Side-chain replacements in a minibinder against ribosomal protein uL22

A phenylalanine on an open strand edge marks the binding site on the large ribosomal subunit protein uL22 from Spirochaetota. A lysine-rich helix runs beside that strand. All complexes described here were predicted, and every outcome was computed from them rather than measured.

Target sequence: MEAKKGYKAFAKNLPMSPFKIRPIADNIRRKPYSEAIAILENLPNKGAKFLKKVIQSAAANALNQNNMLDEDSLYIKELMVDGGPIQKRMWPRSRGRADRLLKRSSHISVVVEEIGAGE

Starting binder, 73 residues: PSEEEFIELVREKVEARFSDYDIEDEGDYLLVEVRSKSGNNVLIALELEDPDDEEYYEQLEQLDEDLEEVLNQ

Computed backbone of the complex, before any changes:
């Protein structure tokens, strides 16, 4: 039996390029949960929305597993943005689909952990 | 399938495997949330905005694979 060191959530197949998500992730990695959420809520783009949802899911996981925790006691221990499948779309239809030749996706991995004493 | 039929097929696949799940319709994508046996939350996105029939079926096939992967974690 191993003790868990952090609380995890994963997002798969997000319909956005990792290049658009990573700069946002870099800005919130290692920050307290509440600060990270506040930063993401002030960004008007879909990448921030995705990050917010995954981070909130990890925090919910933490609160469900240990009811002595609250959101103010968590921080972003790890935040990884990976490339997901790249889909090539070649259509014989005349709908202007040439710009859909490559559809990029992203995977996000989050670990939140309890802040040490005094945080 | 129509968008409505796609959403129902997604629900059927998730319900067949998980009793505790959530599906949110975000307008341009669905977000399926399930929990692995090891206790991790997994969110799986499926596009709604502009897939044709083949793209819908590709997503359903991928969803089967992703859900089985979560069950085996």
């Amino acid at each position: 039996m191993e003790a868990k060191k952090g609380y995890k959530a994963f997002a798969k197949n997000l319909p956005m390029s990792p290049f658009k998500i990573r700069p946002i992730a870099d800005n919130i990695r290692r920050k307290p949960y509440s600060e990270a959420i506040a930063i993401l809520e002030n960004l008007p783009n879909k990448g921030a929305k995705f990050l917010k949802k995954v981070i909130q899911s990890a925090a919910a996981n933490a609160l469900n597993q240990n009811n002595m925790l609250d959101e103010d006691s968590l921080y972003i221990k790890e935040l990884m943005v990976d490339g997901g499948p790249i889909q090539k779309r070649m259509w014989p239809r005349s709908r202007g689909r040439a710009d859909r030749l490559l559809k990029r996706s992203s995977h996000i991995s989050v670990v939140v952990e309890e802040i040490g004493a005094g945080e | 399938p129509s968008e409505e039929e796609f959403i129902e097929l997604v629900r059927e696949k998730v319900e067949a495997r998980f009793s505790d799940y959530d599906i949110e319709d975000e307008g341009d994508y669905l977000l399926v949330e399930v929990r692995s046996k090891s206790g991790n939350n997994v969110l799986i996105a499926l596009e709604l905005e502009d897939p044709d029939d083949e793209e819908y079926y590709e997503q359903l096939e991928q969803l089967d694979e992703d859900l089985e992967e979560v069950l085996n974690q």

The binder's third strand paired with the backbone of target F10 and K12, while its acidic residues met target K46, K49, K53 and R89. Each mutant was made from the best design so far and compared with it. All replacements were in the binder.

G39→Q + Q62→L ranked lower. Binder G39, at the start of the third strand, had hydrogen-bonded through its backbone to target N61 and Q65, and glutamine kept only the N61 bond. In the second helix, leucine lost a marginal contact with target N13. The cost could not be assigned to either replacement.

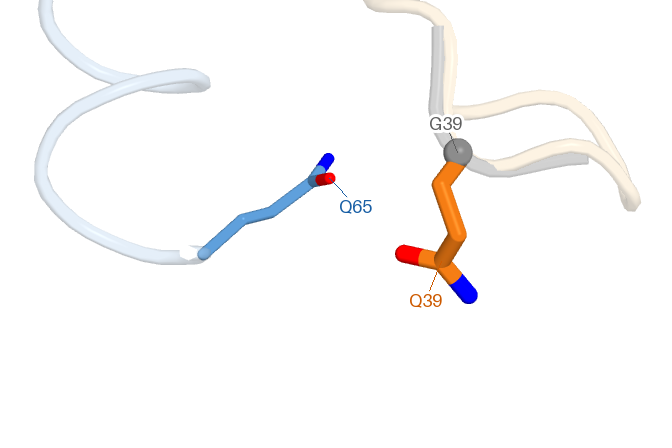
G39→Q near target Q65, with the old side chain gray, the new one orange and target residues blue. The close-ups each come from a single predicted structure, whose polar contacts are dashed; the discussion ignores those that don't recur across predictions.

L43→M + E55→M left predicted affinity about the same. On the pairing strand, M43 kept the backbone bonds and reached beyond target A11 to V54, while M55 in the second helix gave up a salt bridge to target R89. A gain and a loss may have cancelled.

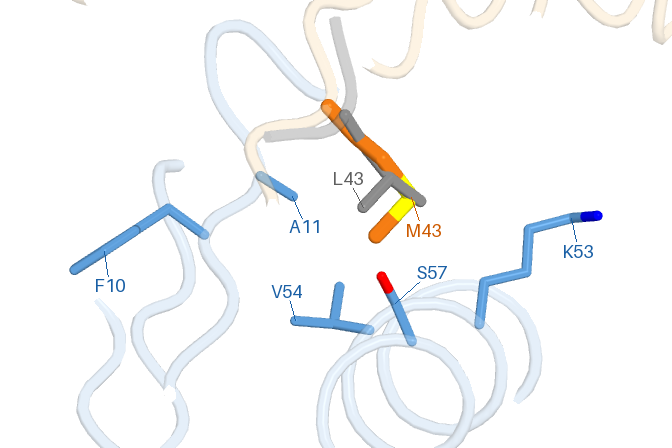
L43→M with target F10, A11, K53, V54 and S57.

D52→Q made no real difference to the ranking. This loop residue exchanged a salt bridge to target R95 for a glancing contact with M90, suggesting that the charge pair contributed little.

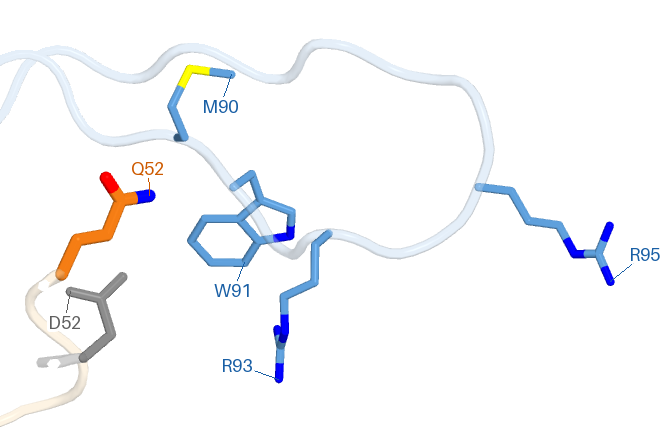
D52→Q with target M90, W91, R93 and R95.

D66→W was about as likely to bind, by the model. The aspartate, in the second helix, had rested against target K12 and hydrogen-bonded to N13. Tryptophan lay against both without that bond, and its extra bulk brought no evident benefit.

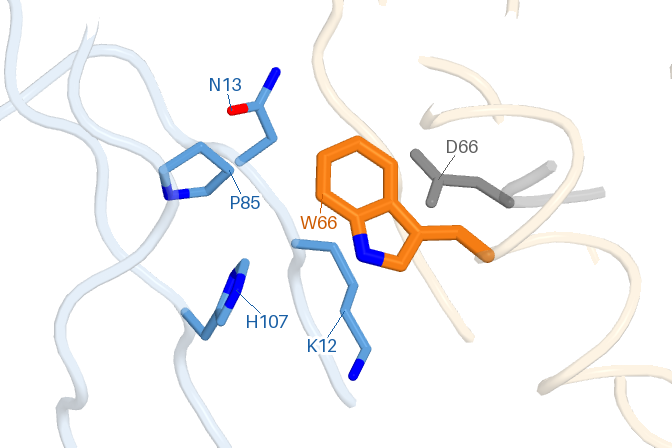
D66→W with target K12, N13, P85 and H107.

With N41→P + L46→F, predicted affinity rose, and the mutant became the best design so far. Binder N41 had hydrogen-bonded to target S57. Proline instead packed against S57, while keeping the contacts with A9 and N61 and the backbone pairing with F10. Nearby, binder N40 gained a hydrogen bond to target N61 as G39 lost its bonds. Proline restricts the backbone and may have held the strand in a shape suited to pairing. Position 46 had no lasting target contact before or after, although an effect on the fold could not be excluded.

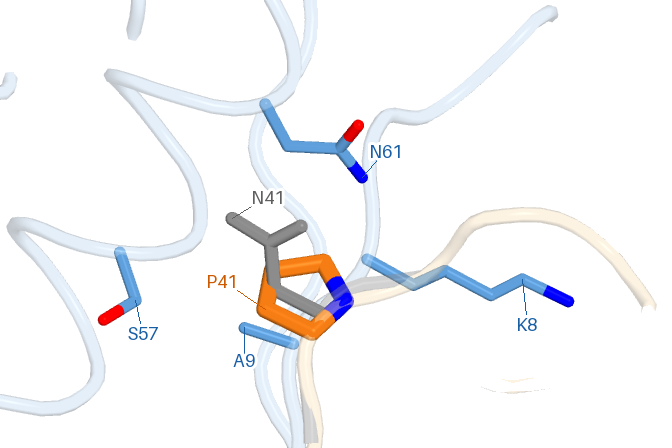
N41→P with target K8, A9, S57 and N61.

R35→N ranked level with that design. The arginine, on the second strand, had only brushed target N61 and N64, so the shorter asparagine had little to lose.

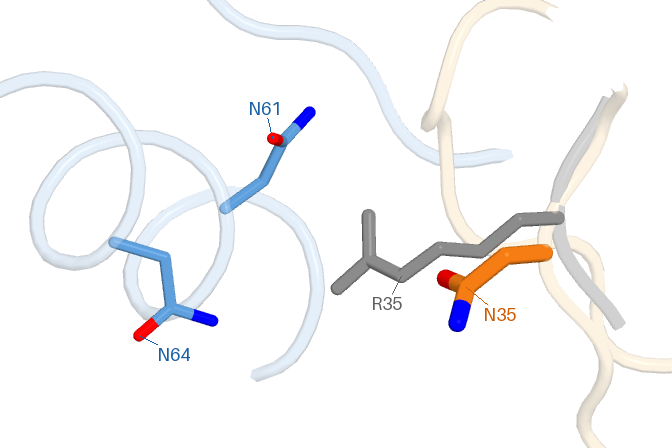
R35→N with target N61 and N64.

E26→M + P41→N ranked worse. Methionine in the binder loop replaced a salt bridge to target K53 with simple packing. Asparagine recovered its hydrogen bonds to target S57, but binder N40 lost its bond to N61. The result was consistent with a preference for proline, though the lost charge may also have mattered.

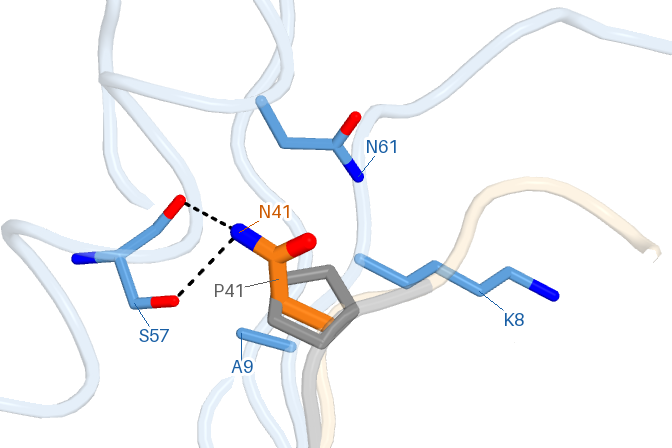
P41→N with target K8, A9, S57 and N61.

A45→G ranked higher and was carried forward. Both residues paired with the backbone of target K12, and glycine gave up the alanine's packing against L14. The contacts did not explain the gain; removing the methyl group may have let the strand settle more easily.

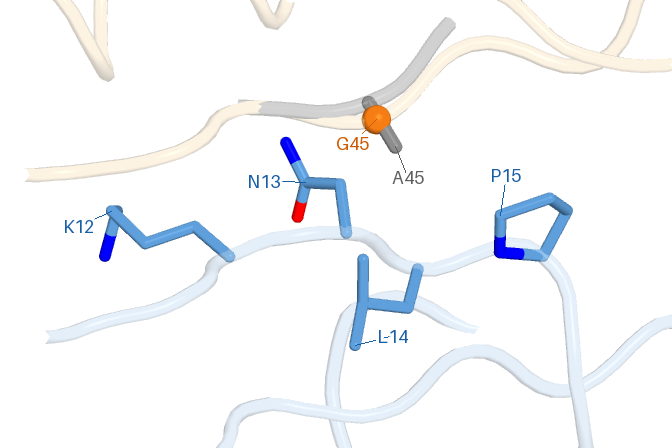
A45→G with target K12, N13, L14 and P15.

For P41→L + Q62→F, predicted affinity fell sharply. Leucine still touched target S57 and N61 but no longer A9, and the bond from binder N40 to N61 disappeared. F62 extended the glutamine's contact with target P85 to include Q87.

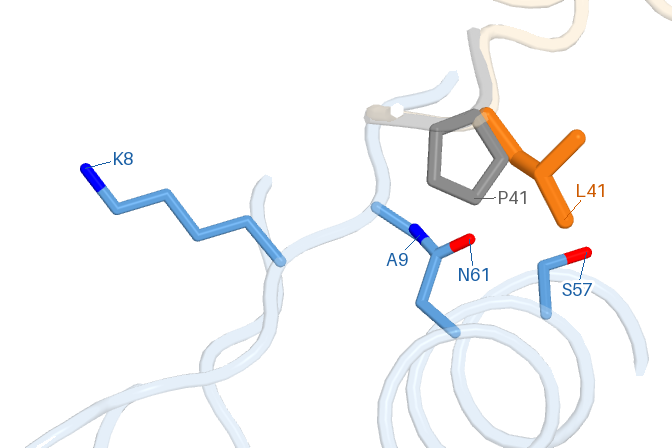
P41→L with target K8, A9, S57 and N61.

Q62→F alone left the ranking essentially unchanged. The ring again lay against target P85 and Q87. This pointed to P41→L as the source of the preceding large drop, and suggested that position 41 needed proline's compact, rigid shape more than hydrophobicity as such.

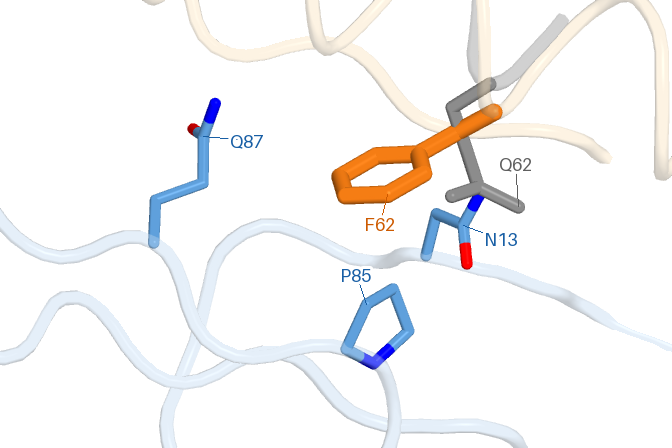
Q62→F with target N13, P85 and Q87.

V42→I + I44→F held predicted affinity roughly steady. Binder V42 had packed against target F10 and K12, whereas isoleucine touched only F10. F44, on the same face of the strand, took up contact with K12, which lost its contacts with binder D66 and E69. The rearrangement was tolerated but not kept.

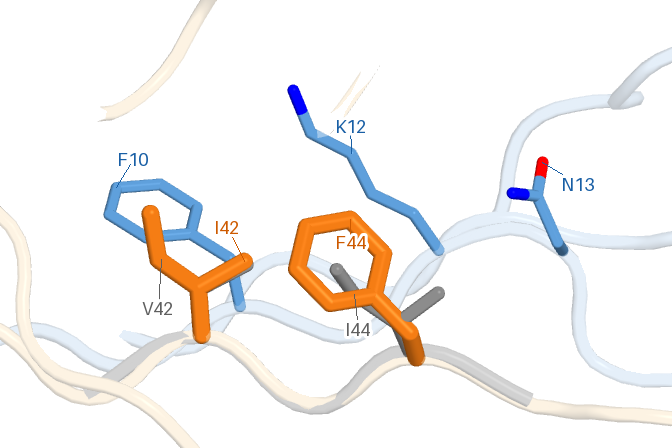
V42→I + I44→F with target F10, K12 and N13.

V42→L + E58→K was less likely to bind, by the model. Leucine still touched target F10 and K12, but binder N40 lost contact with F10. In the second helix, K58 dropped the glutamate's hydrogen bond to target Q87 and added positive charge near a basic surface. Either replacement could have been responsible.

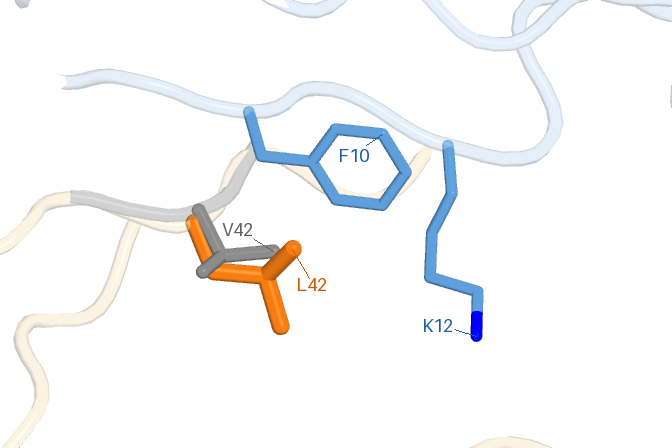
V42→L with target F10 and K12.

L43→I + P51→V ranked better and became the best design so far. Isoleucine preserved the backbone pairing and the contact with target A11, and also packed against K53 and V54 on the helix. Its β-branched side chain favors strands and plausibly fitted this hydrophobic patch better. Loop position 51 stayed clear of the target, but its contribution was not tested separately. The gain came despite the loss of the salt bridge from binder E26 to target K53.

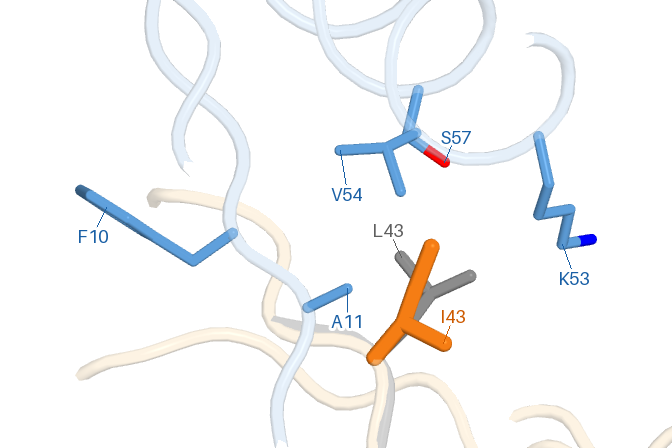
L43→I with target F10, A11, K53, V54 and S57.

E33→L ranked much the same. On the second strand, the glutamate's hydrogen bond to target S57 gave way to a faint contact with K53, so that bond appeared dispensable.

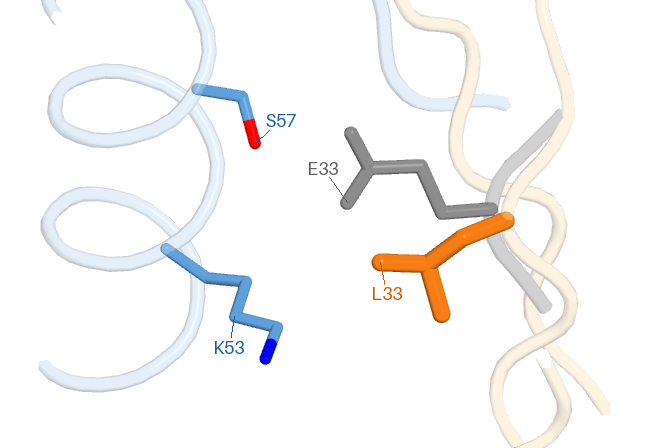
E33→L with target K53 and S57.

P41→Q + D66→F lowered predicted affinity. Glutamine packed against target S57 but no longer A9 or N61, and binder N40 again lost its bond to N61. F66 lay against target K12, N13 and H107, while binder V42 and E69 lost contact with K12. Since tryptophan had been tolerated at 66, the loss of proline was the likelier cause.

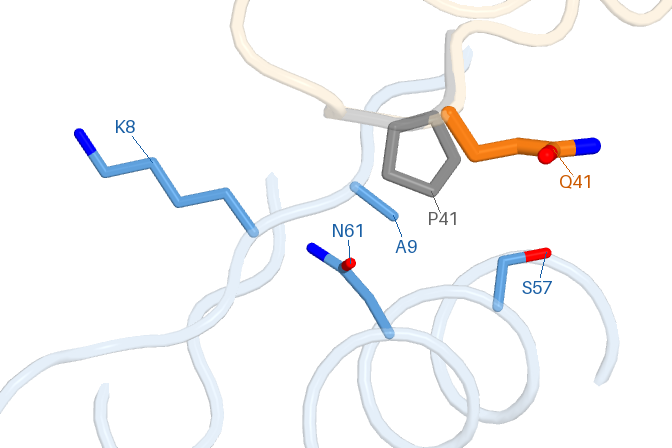
P41→Q with target K8, A9, S57 and N61.

V42→L on its own ranked lower. Leucine retained the contacts with target F10 and K12, but binder N40 again came away from F10, and a new salt bridge from binder D66 to K12 did not compensate. Leucine branches farther from the backbone than valine or isoleucine and probably suited this strand position less well. It may therefore have accounted for the earlier fall with E58→K.

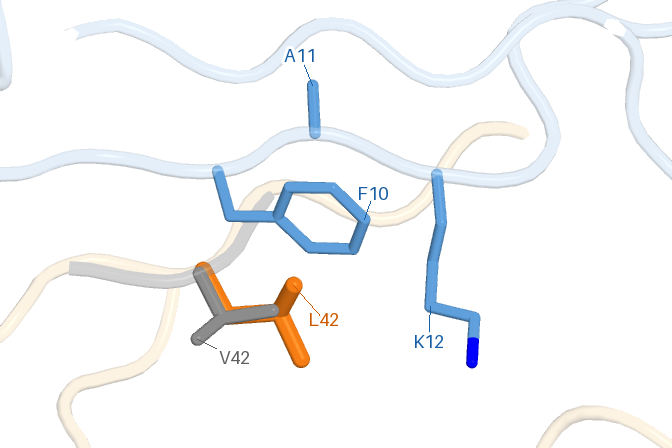
V42→L with target F10, A11 and K12.

Predicted affinity fell with V42→A. The small side chain scarcely reached target F10 and lost K12, and binder N40 also lost its contact with F10. Alanine apparently left too little surface against the aromatic ring.

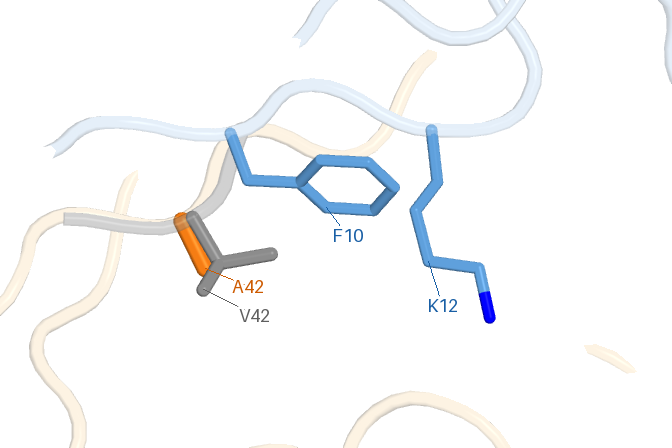
V42→A with target F10 and K12.

E49→S + D66→N produced no clear change in rank. Loop residue E49 had only grazed target K103, and serine made no steady contact. N66 kept just a slight contact with target N13, and binder V42 and E69 lost their contacts with K12. This side of the interface again appeared forgiving.

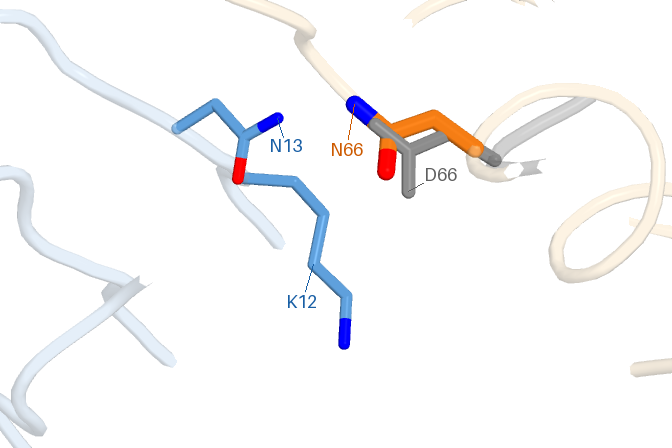
D66→N with target K12 and N13.

The best design overall carried N41→P + L43→I + A45→G + L46→F + P51→V. It ranked far higher than the starting binder, and its interface was predicted with confidence.

Final sequence: PSEEEFIELVREKVEARFSDYDIEDEGDYLLVEVRSKSGNPVIIGFELEDVDDEEYYEQLEQLDEDLEEVLNQ

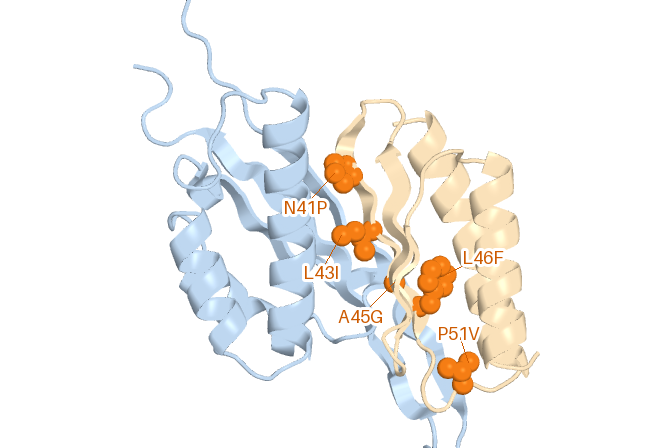
The final complex, with the target pale blue, the binder pale orange and the side chains that differ from the start as orange spheres.

The predictions favored a binder strand paired with the backbone of target F10 and K12, with closely fitted side chains along positions 41 to 45. They favored proline at 41 against target A9, S57 and N61, and a β-branched residue at 42 against F10. Isoleucine at 43, facing target A11, K53 and V54, and glycine at 45 completed the strand. Only the glycine's benefit was shown by a single replacement; the proline and isoleucine arrived with F46 and V51, which lay off the interface.

Around this core, the best design placed Y29 against target P15, K46 and F50, and acidic residues against target K12, K46, K49, K53, R89 and K103. Binder positions 33, 35, 52, 62 and 66 tolerated change, and added aromatic bulk at 62 or 66 brought no predicted gain. The predictions argued against leucine or alanine at 42 and against giving up proline at 41, above all for leucine.